Client: The target is the pectinesterase inhibitor domain-containing protein from Punica granatum.

Target sequence: MNPLVFLLLALVTLPALAQADDIDFLCSKTPFPAVYASTLRADPKSKGATTLKLGLIVVAKVESIVKVALKKVKSSQHSAMDPNLKSALTNCASRYHAILIGDVVASRESLTKGDYKFAEEYMTDASIELGLCEEGFPPRQSSPVKRENNSMKQLAEVAAAISRTLL

Starting minibinder: MIERILDRLNDILVMLERLMRQLKRGAEAAEEAGNEEAAERFREYYRQASELYRRVKAIYNEVQALQ

This is the structural model for those sequences.
Amino acid sequence: MNPLVFLLLALVTLPALAQADDIDFLCSKTPFPAVYASTLRADPKSKGATTLKLGLIVVAKVESIVKVALKKVKSSQHSAMDPNLKSALTNCASRYHAILIGDVVASRESLTKGDYKFAEEYMTDASIELGLCEEGFPPRQSSPVKRENNSMKQLAEVAAAISRTLL
Amino acid sequence: MIERILDRLNDILVMLERLMRQLKRGAEAAEEAGNEEAAERFREYYRQASELYRRVKAIYNEVQALQ
């Protein structure tokens, strides 16, 4: 039997194993293996999923958290008395909005169209925006979204790494 | 309301920052490809976006002072 034919038949006959093998393989390719593993293994949609679907799941998780963080920032923005804190919250609100209408939408579209380099770039841009949001807070004031920013930044970098593996 | 105007101005500032970042990447990619004419055009577009950023920032500061 030709080894190439056997390999092709194995790939066709074992699509259900792609989830377990893809999750484990991709874990080593991401900068945050624990975040990657906990996010994907907890999501029922990751079972039997292709690498592409795993990327879309992580992008959807970024979207979900940024919506929550945006609500928190808007609430804190309205109640903030310190002008520097209020300005930092305004900065984050604008960056979360840009992530939602730009990076999330474009990354999902790019992944679906097979434009994996663009999908990587959009998630890298989301990670940059989250860093810039956090950096805008005064040095002595705790960011009310520090936990959300850190989680989203890590997930965006995971999504970028997954996109890169599809190149 | 002044707050909503400030929010819109800040949205514009963030979008200009993002455009500037993309233009800088465009210039770097053109350099790597050996296309110095395109690289210089992207650098010029970056300078123009930076000027727009400064103009919008000035408006933001004036509106903020109305509070």

Consultant: Every structure and outcome here is a computed prediction, with no laboratory measurement behind it.

Client: With the starting minibinder as our template, is Arg18→Phe predicted to be an improvement?

Consultant: No, a large step backward, with no reliable binding pose. Arg18, on the binder's first helix, rests against the target's Ala98 and Glu129 and forms salt bridges with Asp103 and Glu129. Phenylalanine offers bulk but no charge, which probably suits this acidic patch poorly.

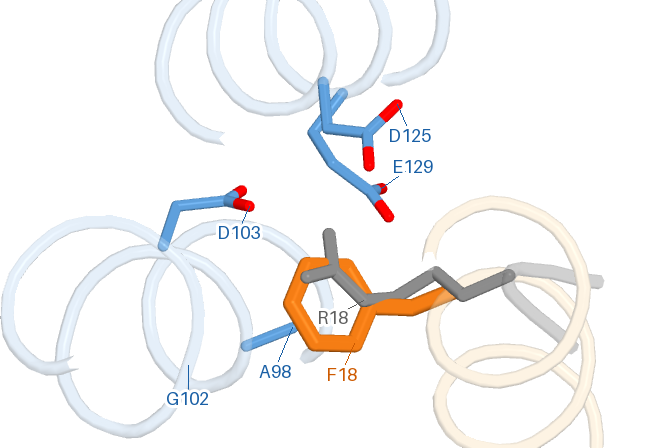
Arg18→Phe near the target's Ala98, Asp103 and Glu129, with the old side chain gray, the new one orange and target residues blue. These views use one predicted model apiece and draw its polar contacts as dashes; only those that persist from model to model count as bonds in the text.

Client: Is a mutant combining Asp7→Glu, Arg18→Phe and Gln22→Glu worth pursuing?

Consultant: No, it is predicted to bind far worse and finds no dependable pose. In the template, Asp7 pairs with the target's Lys74 and hydrogen-bonds to its Gln77, while Gln22 grazes its Asp125. Glu22 might repel that aspartate, but Phe18 alone already produces such a loss.

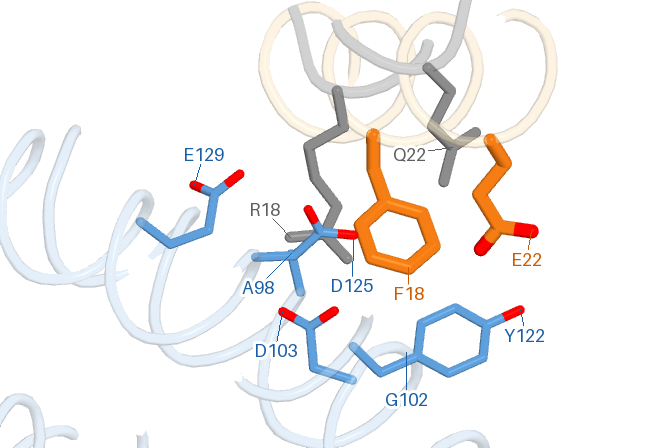
Arg18→Phe and Gln22→Glu near the target's Asp103, Asp125 and Glu129.

Client: Would Met15→Gln leave binding unaffected?

Consultant: No, predicted binding rises, and this mutant becomes the template. Met15, on the first helix, packs against the target's Ala98, whereas glutamine only brushes it. A polar side chain may be comfortable at a partly exposed spot, but the contacts don't explain the gain.

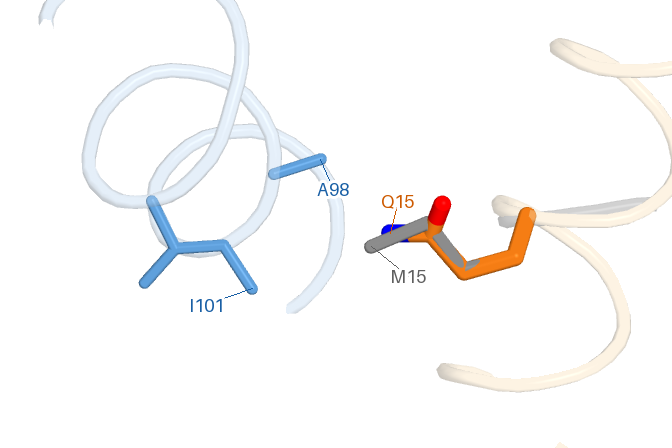
Met15→Gln beside the target's Ala98 and Ile101.

Client: Would Glu3→Asp, Asp11→His and Arg21→Ile together make a stronger or weaker candidate?

Consultant: Much weaker, the prediction suggests, with no trustworthy pose. Along the first helix, Glu3 pairs with the target's Lys86, Asp11 hydrogen-bonds to its Ser94, and Arg21 bridges its Asp125 and Glu129 while lying against Ile128. Isoleucine cannot form those salt bridges, though the swaps' effects can't be separated.

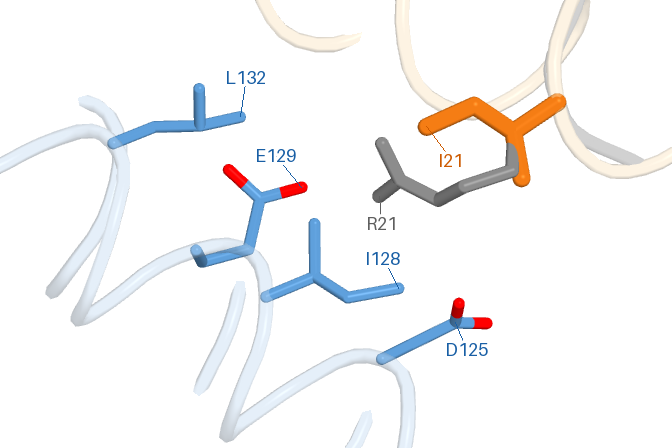
Arg21→Ile overlaid on the template's pose, near the target's Asp125, Ile128 and Glu129.

Client: Do Glu17→Arg, Arg18→Gln and Tyr60→Asn strengthen or weaken binding?

Consultant: They are predicted to weaken it greatly, leaving the pose uncertain. Glu17 pairs with the target's Arg95, so arginine there would face a like charge. Gln18 gives up the charge suited to the acidic patch, and Tyr60, on the second helix, has only a glancing contact with the target's Ser87 to lose. No swap can be singled out.

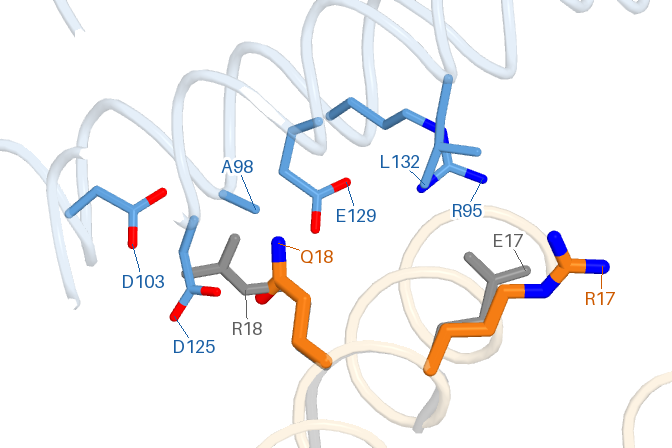
Glu17→Arg and Arg18→Gln overlaid on the template's pose, near the target's Arg95, Asp103 and Glu129.

Client: Where does Gln22→Phe land relative to the template?

Consultant: Below it in predicted binding. Here Gln22 hydrogen-bonds to the target's Asp125, while phenylalanine packs against that residue and Tyr122. Asp125 also trades its salt bridge with the binder's Arg25 for one with Arg18. The added packing apparently fails to repay the disturbed polar network.

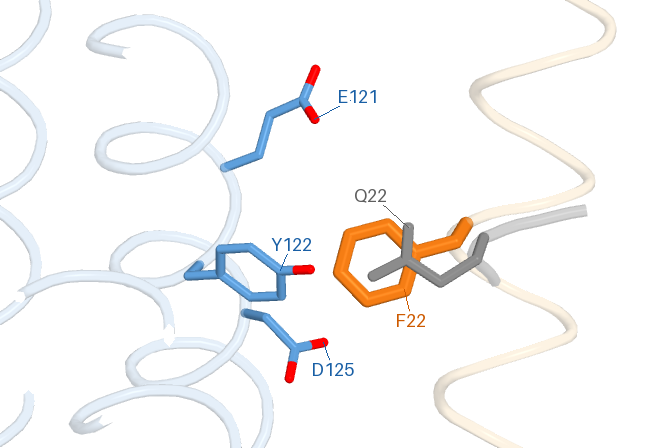
Gln22→Phe beside the target's Glu121, Tyr122 and Asp125.

Client: Is Glu3→Asp with Asn10→Ser expected to improve on the template?

Consultant: No, it is a big predicted setback, without a convincing pose. Glu3 leans on and pairs with the target's Lys86. Asn10 packs against the target's Thr90 and hydrogen-bonds to its backbone and to Ser94. Both swaps shorten a side chain, possibly putting partners out of reach.

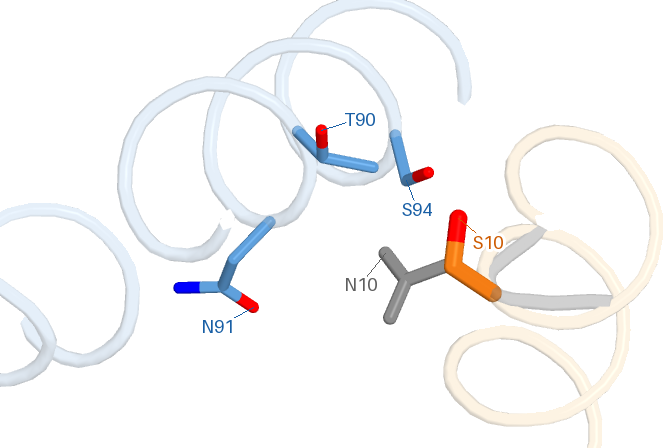
Asn10→Ser overlaid on the template's pose, near the target's Thr90, Asn91 and Ser94.

Client: Is Val14→Tyr worth pursuing for binding?

Consultant: No, modelled binding is far worse, and no clear pose emerges. Val14 sits midway along the first helix, tucked against the target's Ser94 and Arg95. Tyrosine's large ring probably cannot fit without pushing the helices apart.

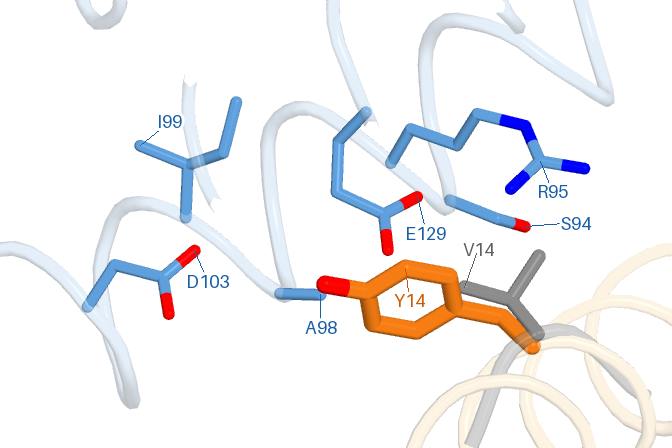
Val14→Tyr overlaid on the template's pose, near the target's Ser94, Arg95 and Ala98.

Client: Is it true that Asn10→Ser alone would leave binding unaffected?

Consultant: No, predicted binding drops steeply and the pose again becomes unreliable, so the loss doesn't require Asp3. Serine is probably too short to engage the target's Thr90 and Ser94 together as asparagine does, and this template appears to depend on that reach.

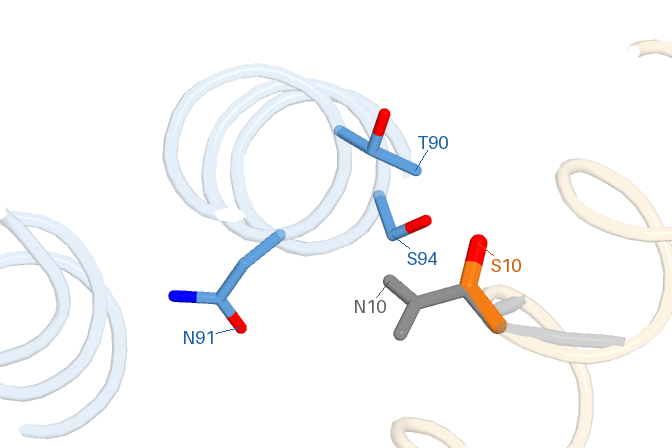
Asn10→Ser overlaid on the template's pose, beside the target's Thr90 and Ser94.

Client: Would Tyr60→Arg be a stronger or weaker candidate?

Consultant: Far weaker, by the prediction. Tyr60 only skims the target's Ser87, and arginine makes no lasting contact. Yet hydrogen bonds vanish elsewhere, from the binder's Asp7 to the target's Gln77, and from Asn10 to Thr90 and Ser94. The ring may help hold the first helix in position.

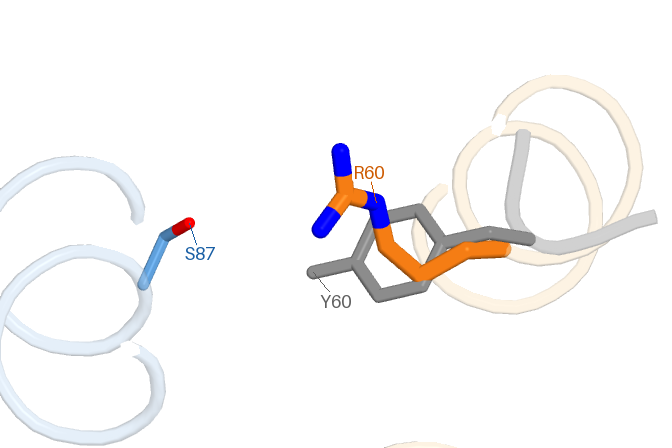
Tyr60→Arg near the target's Ser87.

Client: Are Asn10→Ala, Met20→Leu and Val56→Ala predicted to strengthen or weaken binding?

Consultant: To weaken it sharply, with no credible pose. Alanine's side chain cannot make Asn10's hydrogen bonds to the target's Thr90 and Ser94, making it the likeliest cause. Met20 and Val56, on the first and second helices, have no persistent target contact, but changing them could disturb the binder's own packing.

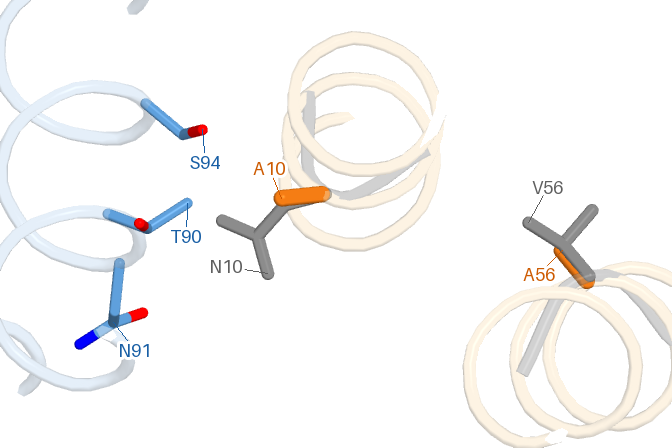
Asn10→Ala and Val56→Ala overlaid on the template's pose, with the target's Thr90, Asn91 and Ser94.

Client: Where does a mutant with Asp7→Ser and Gln64→Phe land?

Consultant: Above the template in predicted binding, so both swaps carry forward. Ser7 gives up aspartate's hydrogen bond to the target's Gln77 and lightly touches Thr90 and Ser94. On the second helix, Phe64 packs against the target's Pro83, where glutamine had no stable contact, and Tyr60 gains a hydrogen bond to Ser87. Meanwhile, the binder's Asn10 loses its bond to the Thr90 backbone, and Glu17 approaches the target's like-charged Glu129. A ring against proline is a plausible benefit, but neither swap is tested alone.

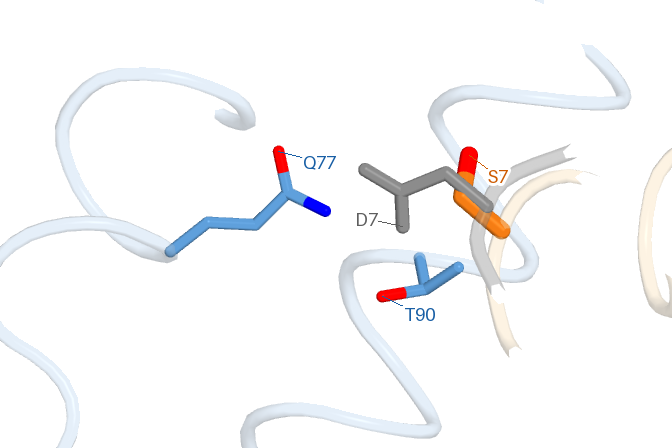
Asp7→Ser near the target's Gln77 and Thr90.

Client: Are Glu3→Asp, Asn10→Ser and Glu28→Asp an improvement on this template?

Consultant: Yes, a predicted improvement, giving a new template. Asp3 keeps the salt bridge to the target's Lys86, and Ser10 the hydrogen bond to its Ser94, though both shed packing. Neither residue at position 28 engages the target, and Glu17 no longer crowds the target's Glu129. Ser10 was costly earlier, so context matters: perhaps the second helix's new contacts make Thr90 dispensable. Credit can't go to any one swap.

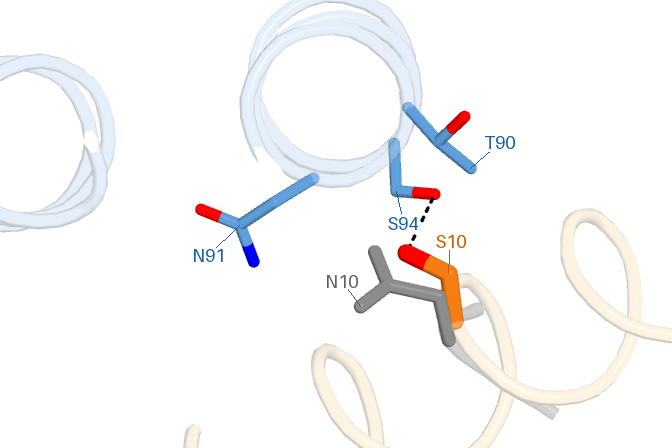
Asn10→Ser beside the target's Thr90, Asn91 and Ser94.

Client: Is Ser10→His with Arg18→Ile worth pursuing?

Consultant: No, it is expected to bind far worse, and in a different pose. His10 leaves the target's Ser94 to pack against Ala98, Gly102 and Asp103, hydrogen-bonding to Asp103 and Asp125. Ile18 rests on the target's Glu121, with arginine's salt bridges gone. Losing that charged anchor may let the binder slide, though histidine could contribute.

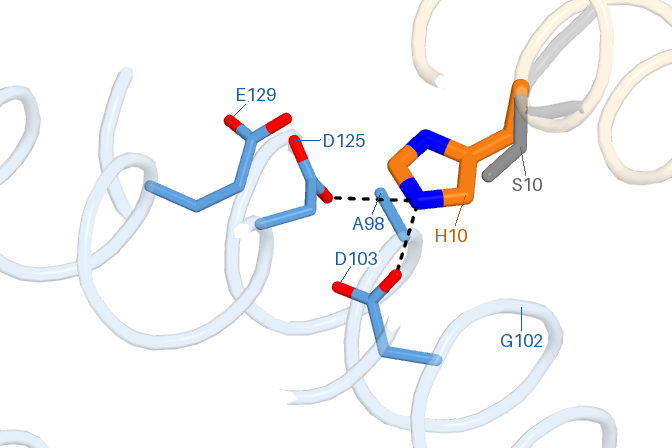
Ser10→His near the target's Ala98, Asp103 and Asp125, with the template overlaid on the mutant's pose.

Client: Would Ser7→Glu, Arg25→Phe and Tyr60→Trp leave binding unaffected?

Consultant: No, computed binding falls heavily, with no settled pose. Phe25 cannot replace arginine's salt bridge to the target's Asp125, and Trp60 lacks tyrosine's hydroxyl for bonding to Ser87. Glu7 adds bulk and charge where serine just grazes the target's Thr90 and Ser94. Any of these could matter.

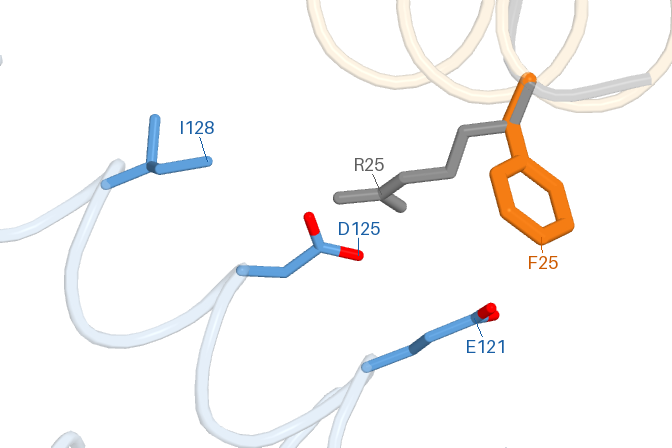
Arg25→Phe overlaid on the template's pose, near the target's Glu121, Asp125 and Ile128.

Client: Would Arg25→His make a stronger or weaker candidate?

Consultant: Much weaker, as modelled. Arg25, late in the first helix, pairs with the target's Asp125, whereas histidine, shorter and mostly neutral, keeps no regular contact. The binder's Arg18 picks up a salt bridge to Asp125, apparently without compensating. Position 25 seems to need reach and positive charge.

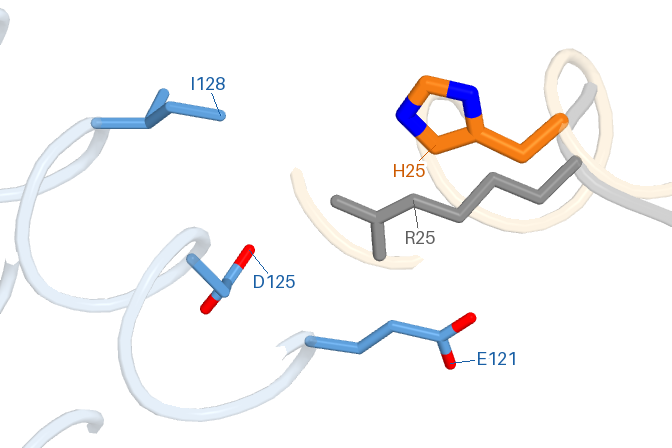
Arg25→His near the target's Glu121, Asp125 and Ile128.

Client: Do Val14→Tyr and Arg18→Lys strengthen or weaken binding?

Consultant: They are predicted to weaken it severely, and the pose is unresolved. Tyr14 probably crowds the target's Ser94 and Arg95 again. Lysine keeps the charge but lacks arginine's broad, forked tip for spanning the target's Asp103 and Glu129. Since Tyr14 alone was damaging earlier, lysine's own effect remains unknown.

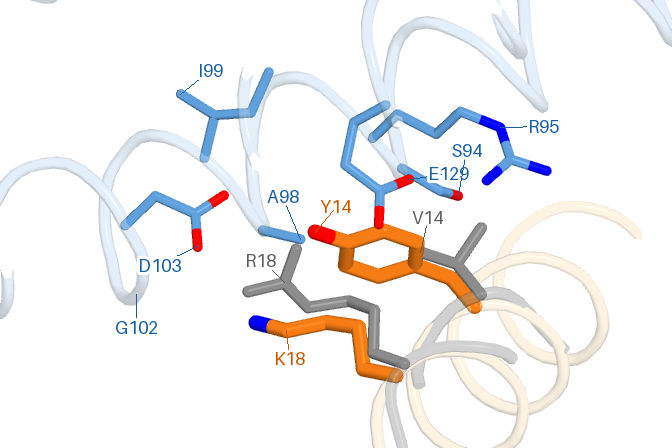
Val14→Tyr and Arg18→Lys overlaid on the template's pose, near the target's Ser94, Arg95, Asp103 and Glu129.

Client: Which design comes out best overall?

Consultant: The one carrying Glu3→Asp, Asp7→Ser, Asn10→Ser, Met15→Gln, Glu28→Asp and Gln64→Phe. It is predicted to bind far better than the start, with a confidently modelled interface.

Its sequence: MIDRILSRLSDILVQLERLMRQLKRGADAAEEAGNEEAAERFREYYRQASELYRRVKAIYNEVFALQ

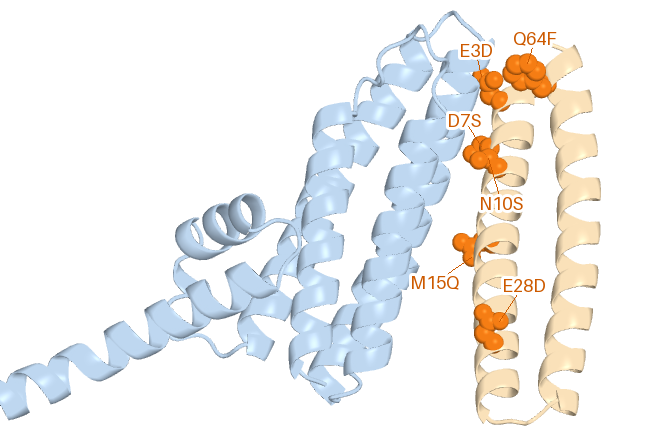
The final complex, with the target pale blue, the binder pale orange and side chains that differ from the start as orange spheres.

Client: What does this target want from a binder?

Consultant: The predictions favor a helix with matched charges. Arginines at binder positions 18, 21 and 25 meet the target's acidic Asp103, Asp125 and Glu129, with single swaps supporting 18 and 25. Acidic residues at 3 and 17 meet its Lys86 and Arg95. In the middle, the models favor compact valine at 14, small hydrogen-bonding residues at 10 and 11 for the target's Ser94, and glutamine over methionine at 15. On the second helix, Tyr60 bonds to the target's Ser87, and Phe64 covers its Pro83 and Asn84.

The predictions argue against replacing those arginines with uncharged residues, putting bulky rings at 14 or 22, or placing arginine at 60. Shortening position 10 also looks risky unless the rest of the design supports it.